# Tuning an antibody Fv against thioredoxin

Target, thioredoxin from Bacillaceae: MIEFSTLDEIEQVIHSQPLVLVYISRENCSVCHALLPQVECILEDFKEVTGIFLSADKLPEAASRFEVLTAPAVLLYADGKEKWRGARFIQQMELRHQLTQWTNALK

Starting Fv, numbered sequentially along each chain: VH: EVQLQQSGAELVRAGSSVKMSCKASGYTFTLSFINWVKQRPGQGLEWIGYIFTGDGHAKYNEKFKGKTTLTVDKSSSTAYMQLRSLTSEDSAVYFCARYELGDPDSLYFYWGQGTTLTVSS VL: DISMTQGTSSLSARLGDRVTISCRASQDISGLLNWYQQKPDGTVSLLIYYASSLQSGVPSRFSGSGSGTDYSLTISTLEQEDIATYFCQQYLTTQLTFGGGTKLEIK

The predicted pose of the binder on its target:
Amino acid sequence: MIEFSTLDEIEQVIHSQPLVLVYISRENCSVCHALLPQVECILEDFKEVTGIFLSADKLPEAASRFEVLTAPAVLLYADGKEKWRGARFIQQMELRHQLTQWTNALK
Amino acid sequence: EVQLQQSGAELVRAGSSVKMSCKASGYTFTLSFINWVKQRPGQGLEWIGYIFTGDGHAKYNEKFKGKTTLTVDKSSSTAYMQLRSLTSEDSAVYFCARYELGDPDSLYFYWGQGTTLTVSS
Amino acid sequence: DISMTQGTSSLSARLGDRVTISCRASQDISGLLNWYQQKPDGTVSLLIYYASSLQSGVPSRFSGSGSGTDYSLTISTLEQEDIATYFCQQYLTTQLTFGGGTKLEIK
Repeated sequence: MIEFSTLDEIEQVIHSQPLVLVYISRENCSVCHALLPQVECILEDFKEVTGIFLSADKLPEAASRFEVLTAPAVLLYADGKEKWRGARFIQQMELRHQLTQWTNALK
Repeated sequence: EVQLQQSGAELVRAGSSVKMSCKASGYTFTLSFINWVKQRPGQGLEWIGYIFTGDGHAKYNEKFKGKTTLTVDKSSSTAYMQLRSLTSEDSAVYFCARYELGDPDSLYFYWGQGTTLTVSS
Repeated sequence: DISMTQGTSSLSARLGDRVTISCRASQDISGLLNWYQQKPDGTVSLLIYYASSLQSGVPSRFSGSGSGTDYSLTISTLEQEDIATYFCQQYLTTQLTFGGGTKLEIK
């Protein structure tokens, strides 16, 4: 996944790419660190999806922009619009299901 | 220890404005959603809105737009709610509640003691 | 917006009874649900977070259960100090919504 320095850069990717996954993390968050490699592994099977990583500690305005109260959070955007979100404990099978559905919808 | 200390009870005349405070202590203020909640006597809890302390961005329940202004002072770790054009319908207890983006195993859901507002005609 | 429904607005039970309070969300909230106790003096306290996790210092007679849209708070053995109003609240997004509350009285 790619980490950007500003919300403006993230917004440009969300609106320019057909399918974007946003992973929202905190530095002091054990669940975030445990889930991250699982999401990265899953994304290897979905090359159509642009993955974005951000830390709310480095980019605090992201929590308000994405309306996220619980970390980790995974948000899926299609054509610049949020289509799905998961928070806290996200099962790999549920994430794969969402990615499969939306990658098929682009075909 | 996380604490939210709200300002004291207010008795005000209809048509005026009031500004109440919510002072936070015992935690880092910068990644908090300070929510405000209204409760009329014998009724449930009604979400007014929040202010995010990281950037000062506020979001309001549509019912309270135009009635309410939320602000924050980072230097004093204090959030404020102003209510304008007061009527008897604004008589209620108002709570502030802190929610923080974090690990679900680290709880960040704390409530102030409430501020009672009485609006007189 | 996610609406939260508590089907019972008031409930009377005897000391020692098992009491269950229900809450239904208008959509799947992925277990991101809190239970609050409001004492007669107006004090609001968190009892249960993430549907079933007990807040520190809360008596073990309290428990939470449920998933998806349907959630419950249970008091296994009702005590005098449990006279209160109980609220559920979702936090899937920052736009918080509350159940209407269930006032618990002891016969």

All structures, and all verdicts on whether a mutation helps, harms or preserves binding, are computed rather than measured.

## CDR-L1, the VH loops and their surroundings

Q: What does VL L32V, in CDR-L1, do to the starting design?

A: It is predicted to diminish binding. The leucine rests against target T70, whereas the valine candidate cannot be placed reliably on the target. Valine may be too short to reach, though its contacts are unknown. The starting design remains the current lead.

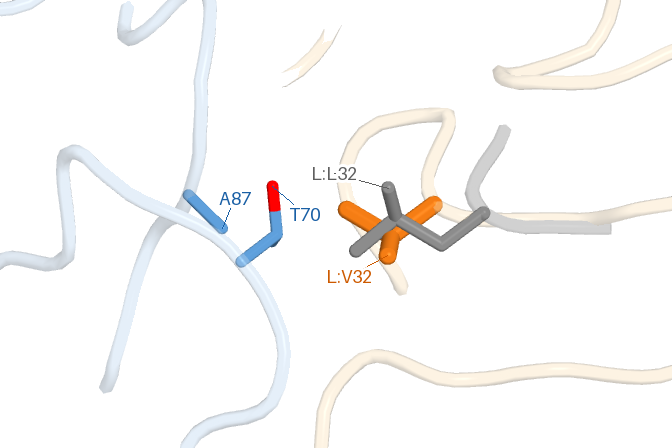
VL L32V with target T70 and A87, showing the old side chain in gray, the new one in orange and target residues in blue. The close-ups each come from a single predicted structure, whose polar contacts are dashed; the text counts only contacts that most of the models share.

Q: How does VH D55Y/Y99F, spanning CDR-H2 and CDR-H3, fare?

A: Predicted binding is reduced, and neither mutation is kept. Originally VH D55 lies against target E61, and VH Y99 against target L69. One mutation replaces a small acid with a bulky ring and the other removes a hydroxyl, but the modelled complex is too uncertain to show which matters.

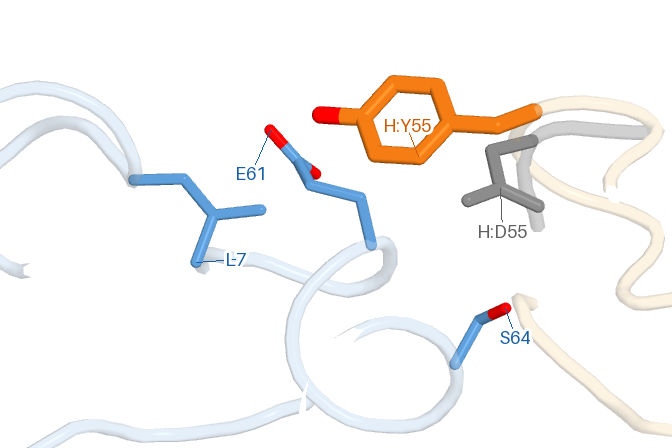
VH D55Y, overlaid on the earlier design's pose, with target L7, E61 and S64.

Q: What about VH H57K, in CDR-H2?

A: The modelled interaction gets stronger, making this candidate the current lead. The histidine only grazes target S64, the lysine finds no lasting partner, and VH F33 loses its contact with target S64. These contacts do not explain the gain.

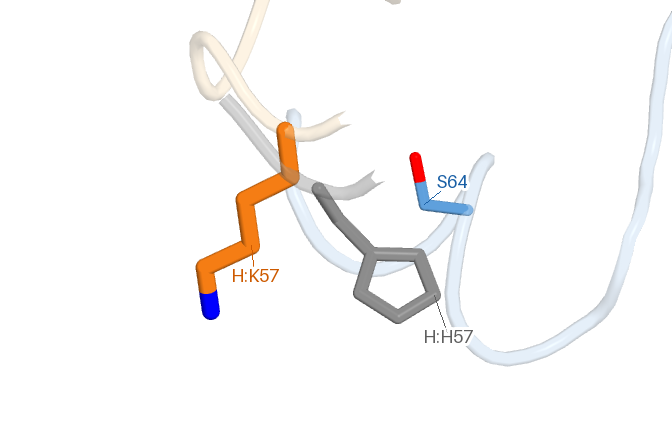
VH H57K with target S64.

Q: What follows from VH F29S/VL Q55E, in CDR-H1 and CDR-L2?

A: The pair is predicted to boost binding, and both mutations are carried forward. Neither position steadily touches the target before or after, although VH F33 regains target S64. An indirect effect on loop positioning is plausible, and neither mutation can be credited alone.

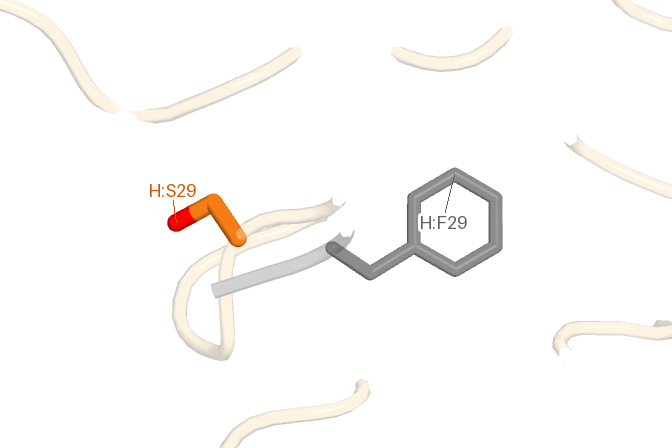
VH F29S, with no target residue near enough to draw.

Q: How does VH L31R/VL Y49L, in CDR-H1 and the VL framework, compare with the current lead?

A: The predicted effect is negative, so the pair is dropped. VH L31 nestles against target R26, A56 and P60. Arginine forms a salt bridge with target D57 but brings its positive charge close to target R26, and repulsion may outweigh the attraction. VH L101 also loses its backbone hydrogen bond to target R26, while VH F52 and D55 part from target A63 and E61, respectively. VL position 49 has no stable target contact in either form.

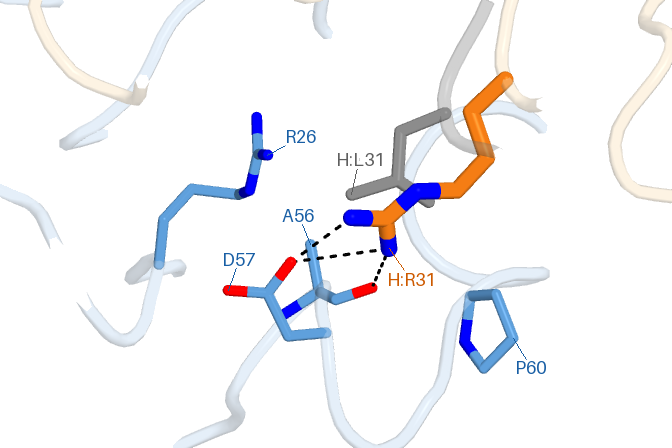
VH L31R with target R26, A56, D57 and P60.

## CDR-H3 and the neighbouring loops

Q: What happens with VH Y50S/L101M, in CDR-H2 and CDR-H3?

A: The modelled interaction gets weaker, and the current lead stands. Serine loses the hydrogen bond from VH Y50 to target S64, probably for lack of reach. Methionine retains the leucine's contacts with target R26, L69 and T70, exchanging V68 for A56 and A63. Elsewhere, VH K59 bonds to the backbone of target S64 and VL L32 meets target A87. Added contacts evidently need not improve a prediction, and either mutation could be responsible.

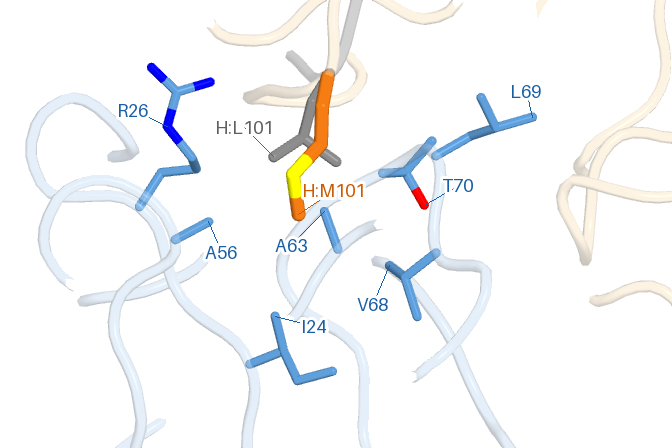
VH L101M with target residues including R26, A56, A63, V68, L69 and T70.

Q: And VH Y99L/L107I, both within CDR-H3?

A: This candidate is predicted to diminish binding and is set aside. VH position 99 still touches target L69, while VH position 107 shifts from target R88 to T70. Both side chains remain hydrophobic, so shape may be the issue, through either the missing ring or isoleucine's different branching.

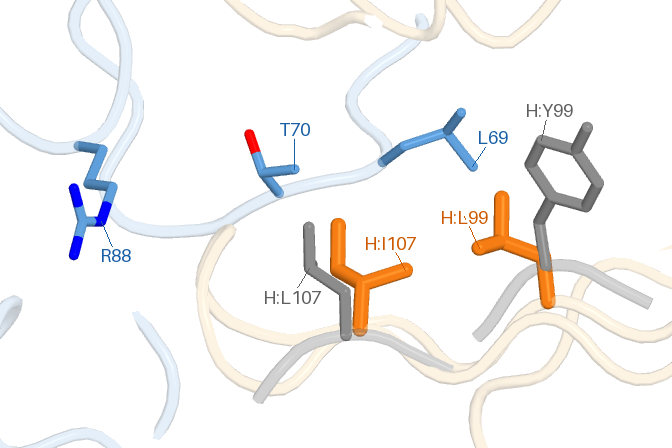
VH Y99L/L107I with target L69, T70 and R88.

Q: What is the effect of VH G102T/VL L32H, in CDR-H3 and CDR-L1?

A: Predicted binding is reduced, so neither is adopted. Threonine preserves the glycine's main-chain hydrogen bond with target A71 but adds no contact. VL L32 only brushes target T70 and A87, whereas histidine settles against A87. The contacts offer no clear explanation.

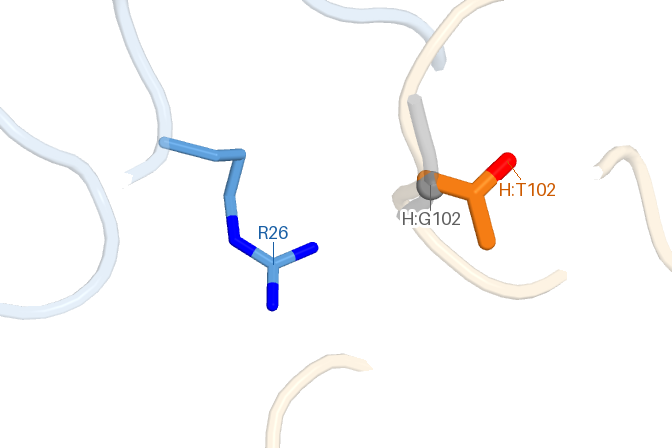
VH G102T with target R26.

Q: What does VL L32S do on its own in CDR-L1?

A: Its predicted effect is negative, and leucine stays. The small, polar serine gives up even the glancing contacts with target T70 and A87. Together with the valine and histidine candidates, this suggests that leucine's combination of length and hydrophobicity suits the site.

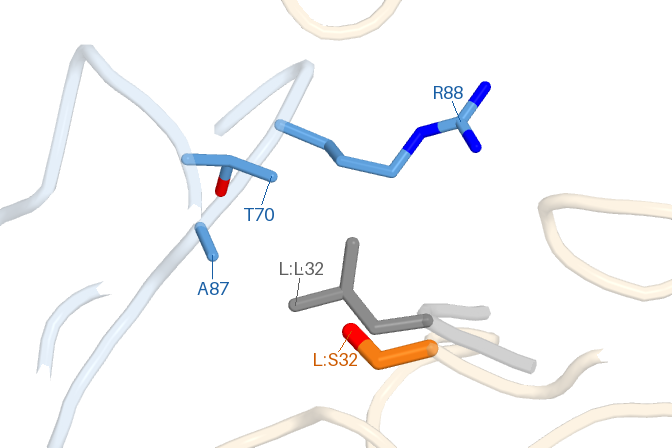
VL L32S with target T70, A87 and R88.

Q: How does VH G102S/VL S30Q, again in CDR-H3 and CDR-L1, turn out?

A: Predicted binding is greatly improved, and this candidate becomes the current lead. VH S102 keeps the glycine's main-chain bond with target A71 and adds hydrogen bonds to target T70 and the backbone of target L69, using both its own backbone and its hydroxyl. Where VL S30 scarcely reaches target R85, the longer glutamine bonds to the backbone of target R85 and A87.

VH D105 also gains a hydrogen bond to target S30, although VH L31 loses touch with target R26, and VL Y91 with target T70. Pairing polar groups with exposed target backbone probably helps, but this candidate does not separate the two mutations.

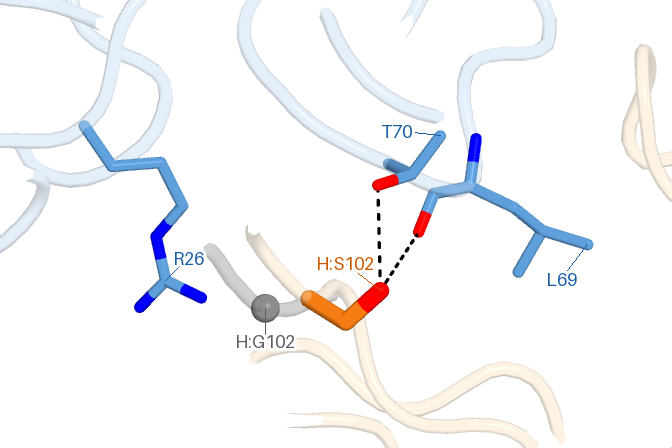
VH G102S with target R26, L69 and T70.

Q: What if CDR-H3 takes glycines, with VH S102G/P104G?

A: Predicted binding is essentially unchanged, and the current lead is retained. VH G102 keeps the main-chain bonds with target L69 and A71 but loses the serine's other bonds. VH G104 gives up the proline's packing against target V31, R88 and F89, retains its backbone bond to R88 and adds one with A71. VL Y50 trades contact with target F89 for a hydrogen bond to T70, while VH D103 and L107 lose their packing against target C29 and R88, respectively.

The new bonds may offset the losses. The serine hydroxyl appears dispensable here, which hints at a role for VL Q30 in the earlier gain without proving it.

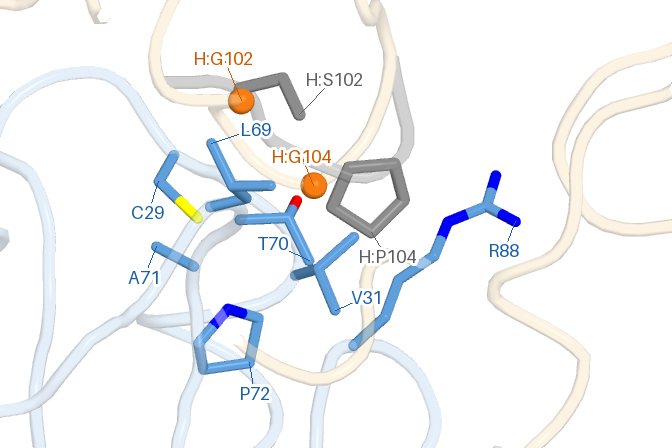
VH S102G/P104G with target C29, V31, L69, T70, A71, P72 and R88.

## The CDR-H3 flanks, CDR-H2 and CDR-L3

Q: What comes of VH T53P/S106D, in CDR-H2 and CDR-H3?

A: The modelled interaction gets weaker, and the pair is discarded. Neither position has a steady target partner before or after, so the effect is presumably indirect. VH L31 regains target R26, but VH D55 leaves target E61, and the hydrogen bonds from VH S102 to target T70 and VH D105 to target S30 disappear.

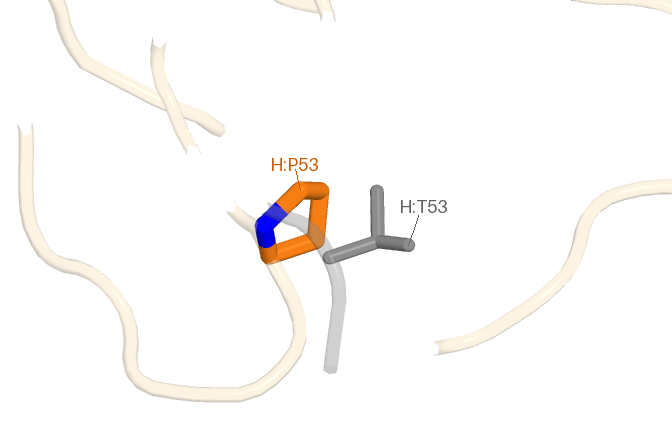
VH T53P, with no target residue within drawing range.

Q: How does VH S106D behave alone?

A: It too is predicted to diminish binding, so serine stays. Although neither side chain engages the target, the same VH S102 and D105 bonds vanish, as does the contact between VH D103 and target C29. Another negative charge near VH D103 and D105 may distort this already acidic loop.

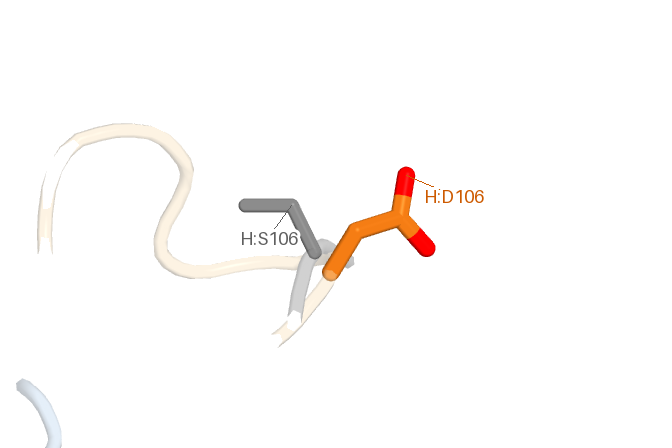
VH S106D, with no target residue close enough to show.

Q: What does VH Y99N do at the start of CDR-H3?

A: Predicted binding is reduced, and tyrosine is kept. Its ring lies against target L69, which the smaller, polar asparagine hardly reaches. Further along the loop, VH S102 and D105 lose their bonds to target T70 and S30, and VH D103 leaves target C29. Tyrosine may both cover the target leucine and brace the loop. The earlier phenylalanine and leucine candidates fit a preference for tyrosine, though each carries a second mutation.

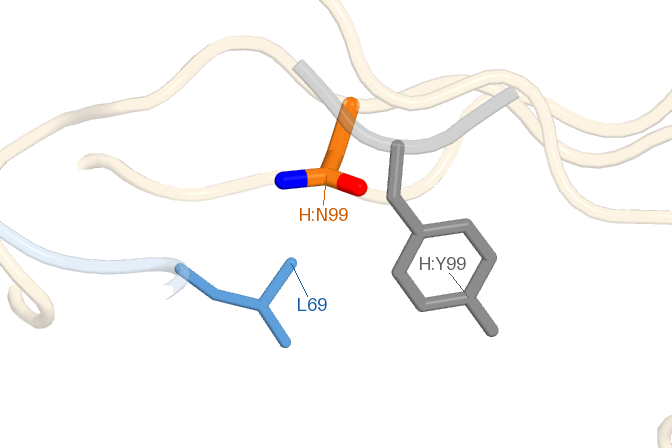
VH Y99N with target L69.

Q: What happens when CDR-H3 and CDR-L3 change together in VH S106D/VL L92F?

A: The predicted effect is negative, and neither is taken up. Phenylalanine still lies against target R85 but lacks the backbone hydrogen bond that VL L92 makes to it. VH D106 again has no steady partner, and the bonds from VH S102 to target T70 and VH D105 to target S30 are again lost. VH L107 leaves target R88, while VH L31 regains target R26. Since VH S106D is unfavorable alone, the phenylalanine's own effect remains unclear.

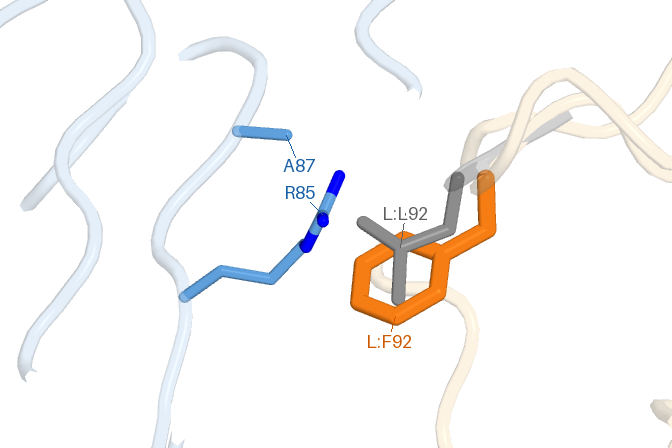
VL L92F with target R85 and A87.

## The whole interface

The best design overall carries VH F29S/H57K/G102S and VL S30Q/Q55E. Its predicted binding is greatly improved over the start, and its interface is modelled with confidence.

Its sequence: VH: EVQLQQSGAELVRAGSSVKMSCKASGYTSTLSFINWVKQRPGQGLEWIGYIFTGDGKAKYNEKFKGKTTLTVDKSSSTAYMQLRSLTSEDSAVYFCARYELSDPDSLYFYWGQGTTLTVSS VL: DISMTQGTSSLSARLGDRVTISCRASQDIQGLLNWYQQKPDGTVSLLIYYASSLESGVPSRFSGSGSGTDYSLTISTLEQEDIATYFCQQYLTTQLTFGGGTKLEIK

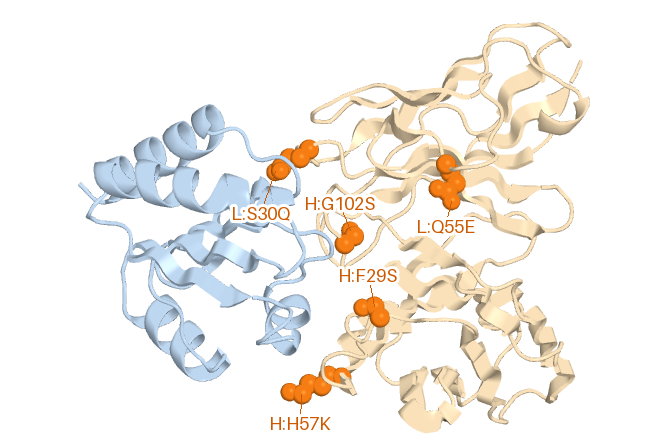
The final complex, with the target in pale blue, the binder in pale orange and side chains that differ from the start as orange spheres.

The predictions favor hydrophobic and aromatic cover around target L69, supplied by VH F33, Y99 and L101 and VL Y91. VH L31 and F52 extend this cover toward target P60, while VH L107 and VL L32 and Y50 flank target R88.

They also favor hydrogen bonds to the target's backbone. That means a small residue, serine or possibly glycine, at VH position 102 beside target L69 to A71, and a long polar side chain such as VL Q30 reaching target R85 and A87. VH Y50 and VL Q95 provide polar partners for target S64 and E67.

The predictions argue against shortening VL L32, putting a small polar residue in place of VH Y99, or adding an acid at VH position 106. Less certainly, they disfavor a positive charge at VH position 31, next to target R26.